Client: The target is a bacterial carboxymuconolactone decarboxylase family protein: MNEENLTNKERYARGIEKLKELSGGSETGGAGGEMVGWLNEIAPDVSKYAMEFVLGDVLSRPALGTKTREMLNIAVLTAIQAPIELKLHINCALAAGVTRDEVIEIISQQIVYVGFPIAINGLHAAKEVFDELDGKA

The starting binder is a nanobody: EVQLVESGGGVVQPGGSLRLSCAASGSYSDIYAMAWYRQAPGKQRELVALIADDGTTHSADSVKGRFTISRVNAKDTVYLQMNSLRPEDTALYYCYMFSEQGGRARGYWGQGTLVTVSS

Structure prediction before any mutation:
């Protein structure tokens, strides 16, 4: 019922619920809310689409739990070299219970498929997130 | 044209409470969400809390459990109840409305209301 005939506003509201889940714990510092905040300033249509579709539909589907989805997100975002989104989803992964060692392992594994330079860029993004959380940035 | 008018800001001691309000007026068609942002001196503007049309809310981690966003239906007014205020909450607080008009999403901003938390 809820998954098939939702209006855009209803998906938007589900997106807000998912954002609350991904913003749990002090380690994230509300990284998802920060992105929504600045997207609303410069590109409200893009913010709307991300809330409705990414958060309110795809990431809200029950087949995979949030922890698993964020681990997959880190792998893909490393591979496509999207550092802003990668840092966001590392924060979300930590909030969902992924450990820092697991983050490092997920990114390091990508050496097998995308080579050292791309994986090292991913590890650099992870270091930046860890430094920010530790108050070193 | 759309106007957002904030009120309720002021000076309060740490641990105190304030209630901000924002009233929307003008020509807009479909409200998706209303929100409060804040900007502290020397900082970038940040989202504090957001409320969707159906009442679903989100709050920044820094204010969870202390601030509550709410909305009066049919009147297009949003409130921010701010409890257990800390000096770090000192900022200019902006109302934001996210609505759709002519098939396009649009964001509207108020001028801001100042909140100062000091002893």
């Amino acid at each position: 019922m809820n998954e098939e005939n939702l209006t855009n506003k209803e998906r938007y509201a589900r997106g807000i619920e998912k954002l609350k889940e991904l913003s749990g714990g002090s380690e994230t510092g509300g990284a998802g809310g920060e992105m929504v905040g600045w997207l609303n300033e410069i590109a409200p249509d893009v913010s709307k689409y991300a809330m409705e579709f990414v958060l309110g539909d795809v990431l809200s589907r029950p087949a995979l739990g949030t922890k698993t989805r964020e681990m997959l997100n880190i792998a893909v975002l490393t591979a496509i070299q999207a550092p802003i989104e990668l840092k966001l989803h590392i924060n979300c992964a930590l909030a969902a219970g992924v450990t820092r060692d697991e983050v490092i392992e997920i990114i390091s594994q990508q050496i097998v498929y995308v080579g050292f330079p791309i994986a090292i860029n991913g590890l650099h993004a992870a270091k930046e997130v860890f430094d920010e959380l530790d108050g070193k940035a | 044209e759309v106007q957002l008018v904030e009120s309720g800001g002021g000076v309060v001691q740490p641990g105190g409470s304030l209630r901000l309000s924002c009233a929307a007026s003008g020509s807009y068609s479909d409200i998706y969400a209303m929100a409060w942002y804040r900007q502290a001196p020397g900082k970038q503007r940040e989202l504090v809390a957001l409320i969707a049309d159906d009442g679903t809310t989100h709050s920044a981690d820094s204010v969870k459990g202390r601030f509550t966003i709410s909305r009066v239906n049919a009147k297009d007014t949003v409130y921010l109840q701010m409890n257990s205020l800390r000096p770090e909450d000192t900022a200019l607080y902006y109302c934001y409305m996210f609505s759709e008009q002519g098939g396009r999403a649009r964001g509207y901003w108020g001028q801001g209301t100042l909140v100062t938390v000091s002893s």

Where do they meet?

Consultant: Mainly on helices. The binder's CDR1 sits by target K9 and Y12, CDR2 runs from K9 to K20, and CDR3 and the framework cover target G37 to K48. Numbering is sequential along each chain, not by an antibody scheme. These structures and binding effects are model predictions, with no assay behind them. Edits are always to the binder, and each variant is compared with the reference, the best design so far.

Client: What does I31Y+G107S do?

Consultant: It comes out behind in the prediction. In CDR1, I31 hydrogen-bonds to target K9 through its backbone, while CDR3's G107 grazes target P44. Both side chains grow and might crowd the interface, but no reliable pose emerges.

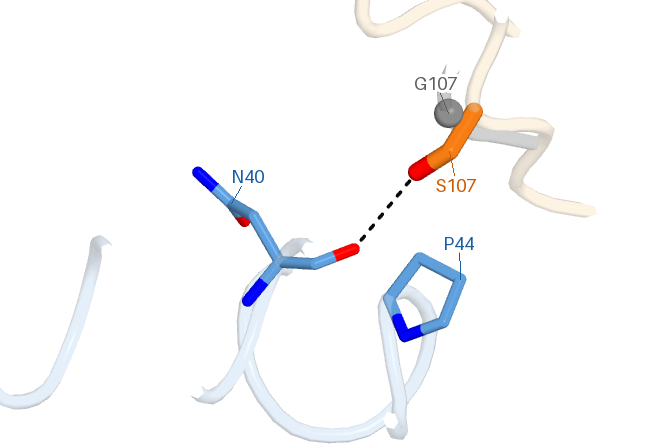
G107S near target N40 and P44, with the old side chain gray, the new one orange and target residues blue. Here and below, any dashes link polar atoms that lie close in one sampled model; some don't hold up in repeat predictions, and the text doesn't count them.

Client: And T56D+G107Q?

Consultant: That is predicted to be damaging. CDR2's T56 rests against target A13, I16 and E17. Aspartate could be unwelcome beside that glutamate, though the placement is uncertain and G107Q may contribute.

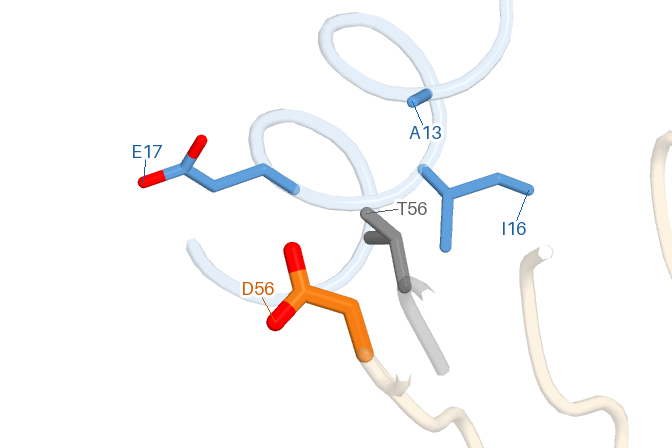
T56D with target A13, I16 and E17.

Client: Y32N+Y96M?

Consultant: The prediction puts it behind. CDR1's Y32 lies against target N8, K9, Y12 and K48, and CDR3's Y96 against N40. Removing both rings plausibly costs packing, but the new contacts are unresolved.

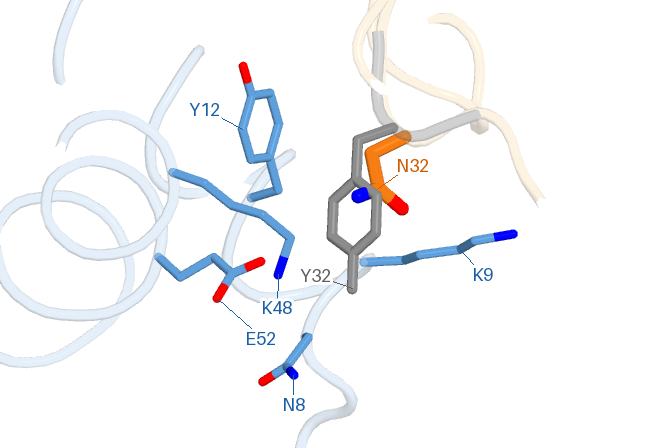
Y32N with target N8, K9, Y12, K48 and E52.

Client: How about A33N+R106Y?

Consultant: It is predicted to be damaging, with no dependable pose. CDR1's A33 touches target Y12, where a larger, polar group may fit poorly. CDR3's R106 has no stable partner to lose.

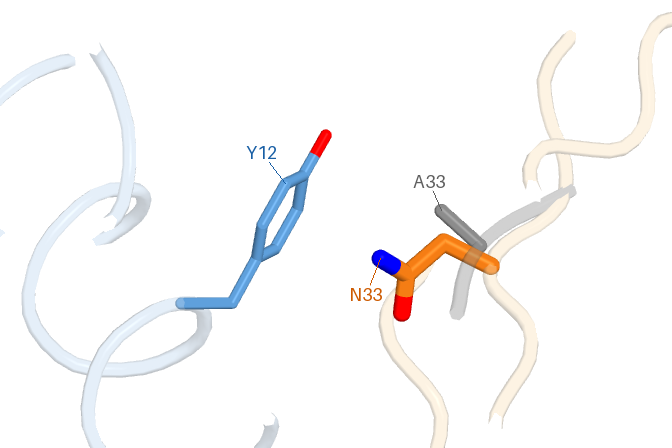
A33N beside target Y12.

Client: I31L+F98W?

Consultant: This comes out behind in the prediction. CDR3's F98 nestles among target Y12, P44 and K48, perhaps too snugly for tryptophan. Without a trustworthy pose, leucine's altered branching is equally suspect.

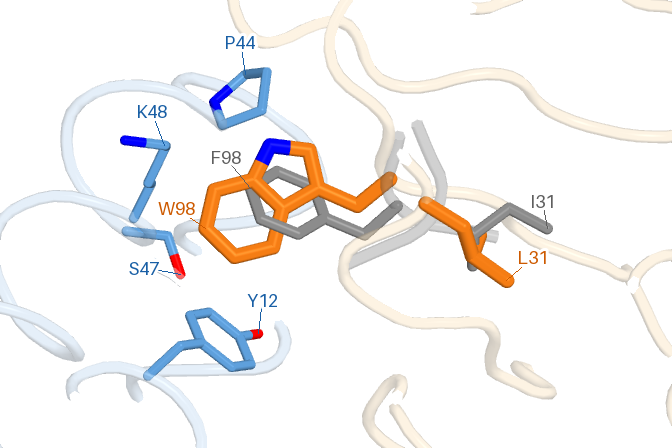
F98W and I31L, with target Y12, P44, S47 and K48.

Client: What about Y32H+Y96R?

Consultant: It is predicted to be damaging, and the pose is unsettled. More polar replacements may pack less well than the tyrosines around target K9 and N40. The reference remains the starting design.

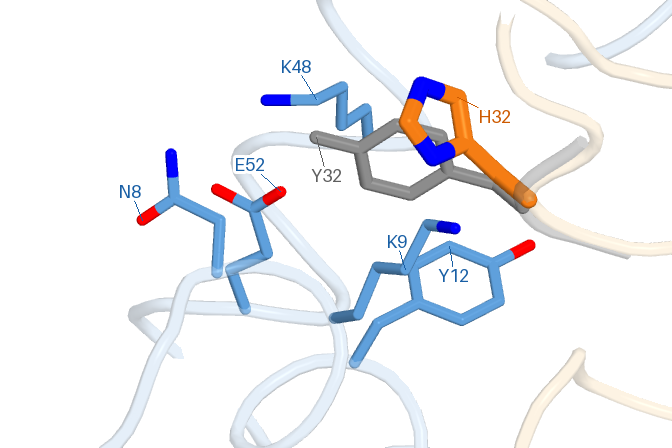
Y32H laid onto the earlier design's pose, with target N8, K9, Y12, K48 and E52.

Client: Y32L+H58F?

Consultant: It comes out far ahead in the prediction and becomes the reference. L32 keeps only target K9 and K48. In CDR2, however, F58 adds target I16, G29 and G33 to histidine's L19 and K20. Binder S59 gains backbone hydrogen bonds with target E27 and G29, and framework L47 meets target G37. A nonpolar ring seems suited to this aliphatic, glycine-lined patch, though neither edit is tested alone.

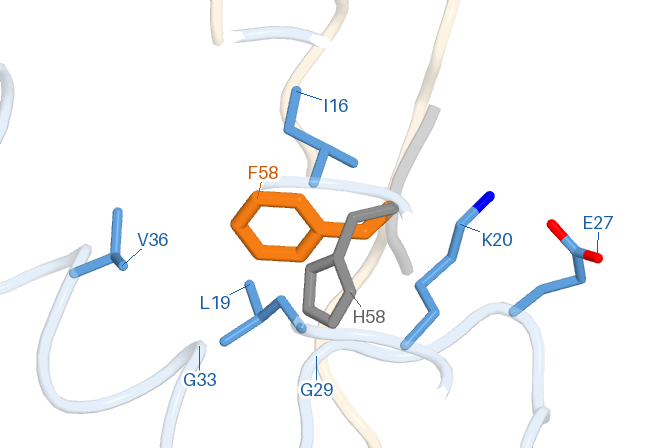
H58F with target I16, L19, K20, E27, G29, G33 and V36.

Client: I31V+L32W?

Consultant: The pair is predicted to be advantageous and is carried forward. W32 regains target N8 and Y12, its broad ring probably suiting the lysines' hydrocarbon stems. V31 makes a backbone hydrogen bond to K9, which I31 only brushes in the preceding reference. Binder D30, A33 and E100 lose some packing.

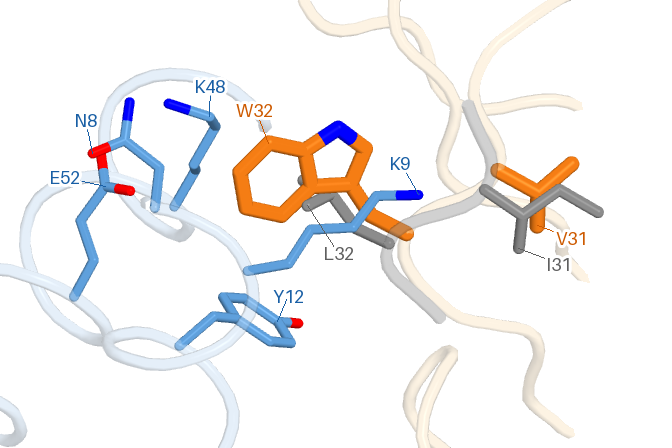
L32W and I31V, with target N8, K9, Y12, K48 and E52.

Client: In CDR2, D54L+T57S?

Consultant: It comes out ahead in the prediction, giving a new reference. D54 hardly reaches target A13, whereas L54 lies against K9, E10 and A13. Replacing a charge near E10 with nonpolar surface may help. S57 retains the backbone hydrogen bond to target K20, and framework D61 gains one to target G30's backbone.

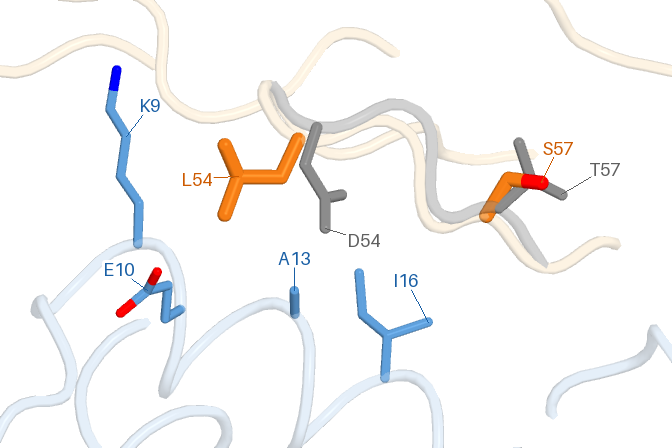
T57S and D54L, with target K9, E10, A13 and I16.

Client: V31A+F58P?

Consultant: It falls far behind in the prediction. A31 still bonds to target K9, but P58 has no lasting contact with the patch phenylalanine covers. The binder shifts, its T56 leaving target I16 and its Y37 leaving E41. Losing the ring, with proline's constraint on the backbone, is the likelier cause.

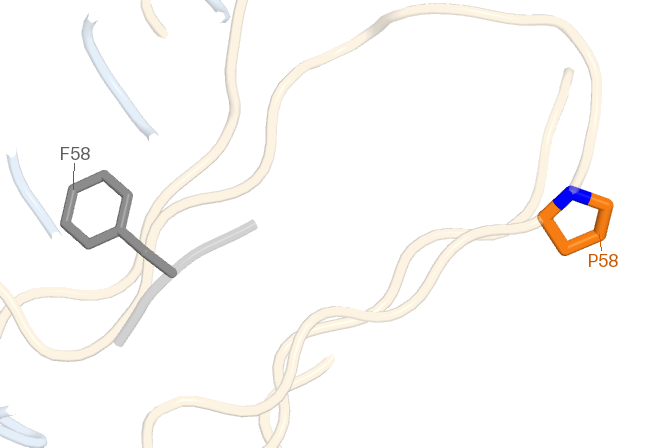
F58P, with the old binder laid onto the new pose and no target residue close enough to draw.

Client: In CDR3, R104I+A105P?

Consultant: This is predicted to be tolerated, without improving on the reference. Position 104 loses only a glancing contact with target D45. Proline, lacking an amide hydrogen, touches D45 but drops alanine's backbone hydrogen bond and P44 contact. Binder F98 also leaves target Y12, at little apparent cost.

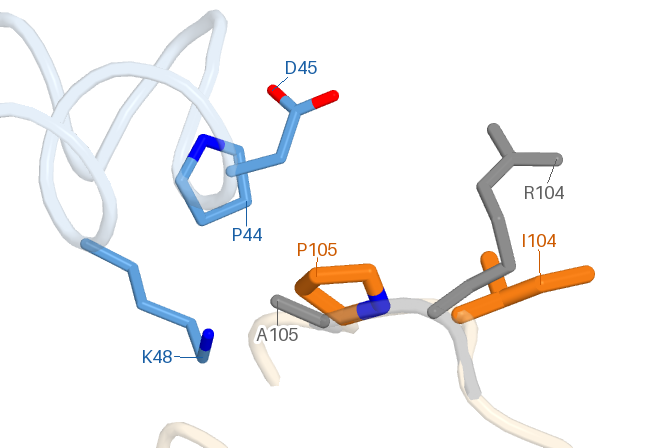
A105P and R104I, with target P44, D45 and K48.

Client: L54M+F98Y?

Consultant: The prediction is level, so the reference stays. M54 holds target K9 and A13 but loses E10. Y98 trades Y12 packing for a hydrogen bond to target P44's backbone, which may offset the losses.

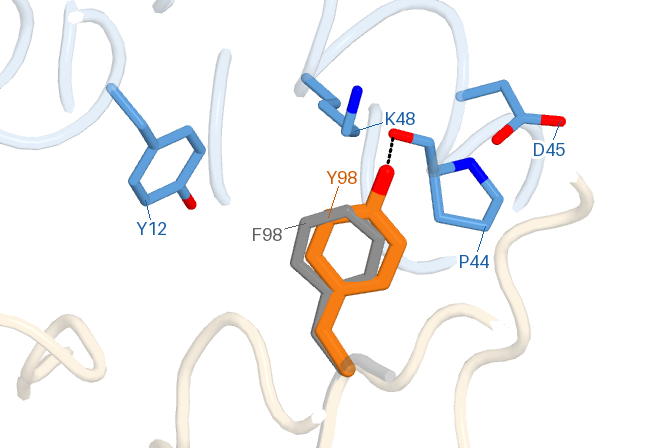
F98Y with target Y12, P44, D45 and K48.

Client: V31R+A105Y?

Consultant: It is predicted to be severely damaging, leaving no credible pose. Arginine brings positive charge near target K9, and tyrosine adds bulk where alanine sits against P44 and D45. Either could be responsible.

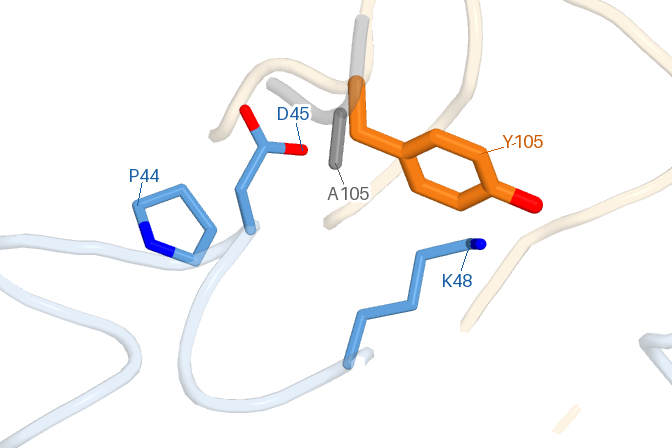
A105Y laid onto the earlier design's pose, with target P44, D45 and K48.

Client: D53I+R106G?

Consultant: It comes out even in the prediction and isn't kept. In CDR2, I53 preserves packing on target K9 but loses the salt bridge, perhaps dispensable because binder D30 supplies another. Position 106 skims target P44 either way.

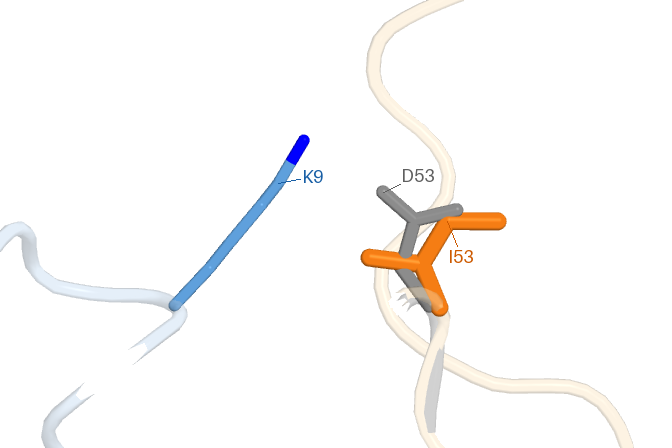
D53I beside target K9.

Client: D30W+T56Y?

Consultant: That is predicted to be damaging. CDR1's W30 replaces a salt bridge to target K9 with packing, while Y56 reaches no more residues than threonine. Binder V31 loses its K9 bond, and L54 leaves target E10 and A13, suggesting the added bulk disturbs its neighbors.

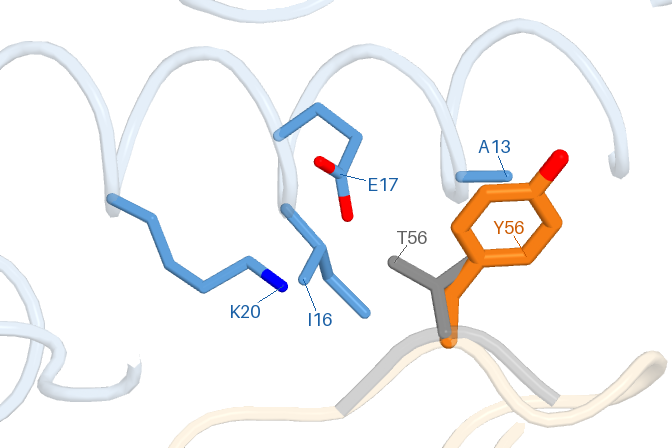
T56Y with target A13, I16, E17 and K20.

Client: V31E+S59Y?

Consultant: It is predicted to be tolerated, leaving the reference unchanged. E31 still bonds to target K9, and CDR2's Y59 to E27 and G29, adding some E27 packing. These bonds use the binder's backbone, which probably explains the latitude.

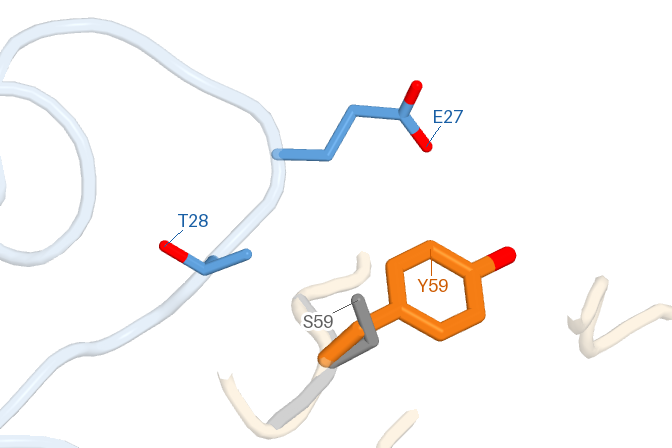
S59Y with target E27 and T28.

Client: A52G+E100F?

Consultant: The prediction shows no real change, so neither is kept. CDR2's G52 largely gives up target Y12, and CDR3's F100 swaps a salt bridge with K48 for packing. Binder A33 now touches Y12 and W32 hydrogen-bonds to target E52, possibly compensating.

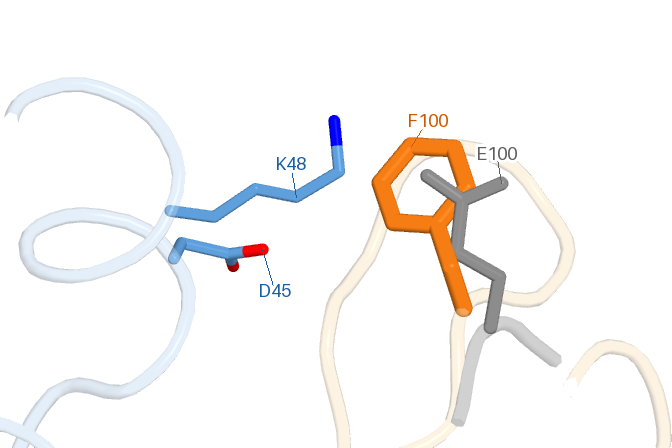
E100F with target D45 and K48.

Client: S59T+Y96F?

Consultant: This is predicted to be tolerated, with no gain. T59 keeps both backbone bonds to the target loop. F96 still lies against target N40 but loses the hydrogen bond to its backbone, suggesting the ring matters more than the hydroxyl.

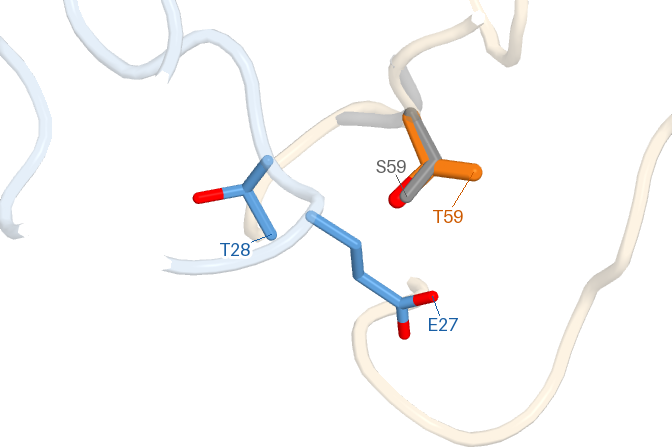
S59T with target E27 and T28.

Client: Which design is best overall?

Consultant: The one carrying I31V+Y32W+D54L+T57S+H58F, which comes out far ahead of the start in the prediction and has a confidently modelled interface: EVQLVESGGGVVQPGGSLRLSCAASGSYSDVWAMAWYRQAPGKQRELVALIADLGTSFSADSVKGRFTISRVNAKDTVYLQMNSLRPEDTALYYCYMFSEQGGRARGYWGQGTLVTVSS

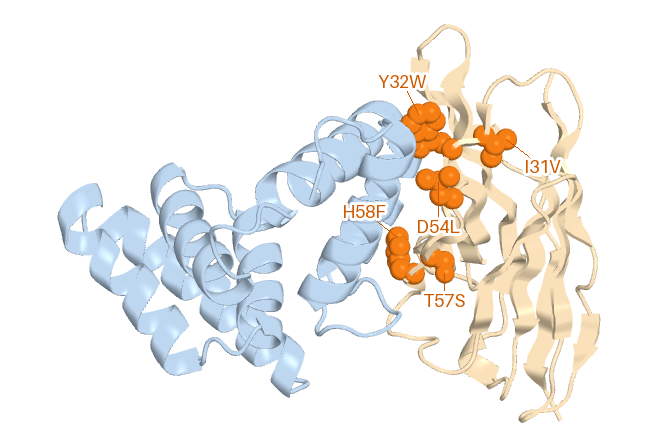
The final complex, target pale blue and binder pale orange, with side chains that differ from the start as orange spheres.

Client: So what does this target want from a binder?

Consultant: The predictions favor nonpolar cover on its helices: phenylalanine at binder 58 over target I16, L19 and G33, tryptophan at 32 by target K9, Y12 and K48, and leucine or methionine at 54 near A13. They favor keeping phenylalanine or tyrosine at binder 96 and 98, a compact residue at 105, threonine at 56, and D30's salt bridge to target K9.

Binder 31, 57 and 59 contribute backbone hydrogen bonds and accept some variation. Framework Y37, R45 and W109, never edited, hold the target around N40 and E41.

The predictions disfavor proline at 58, asparagine or histidine at 32, tyrosine or arginine at 31, and large rings at 30, 56 and 105. Every edit comes paired with another, so these individual preferences remain inferences.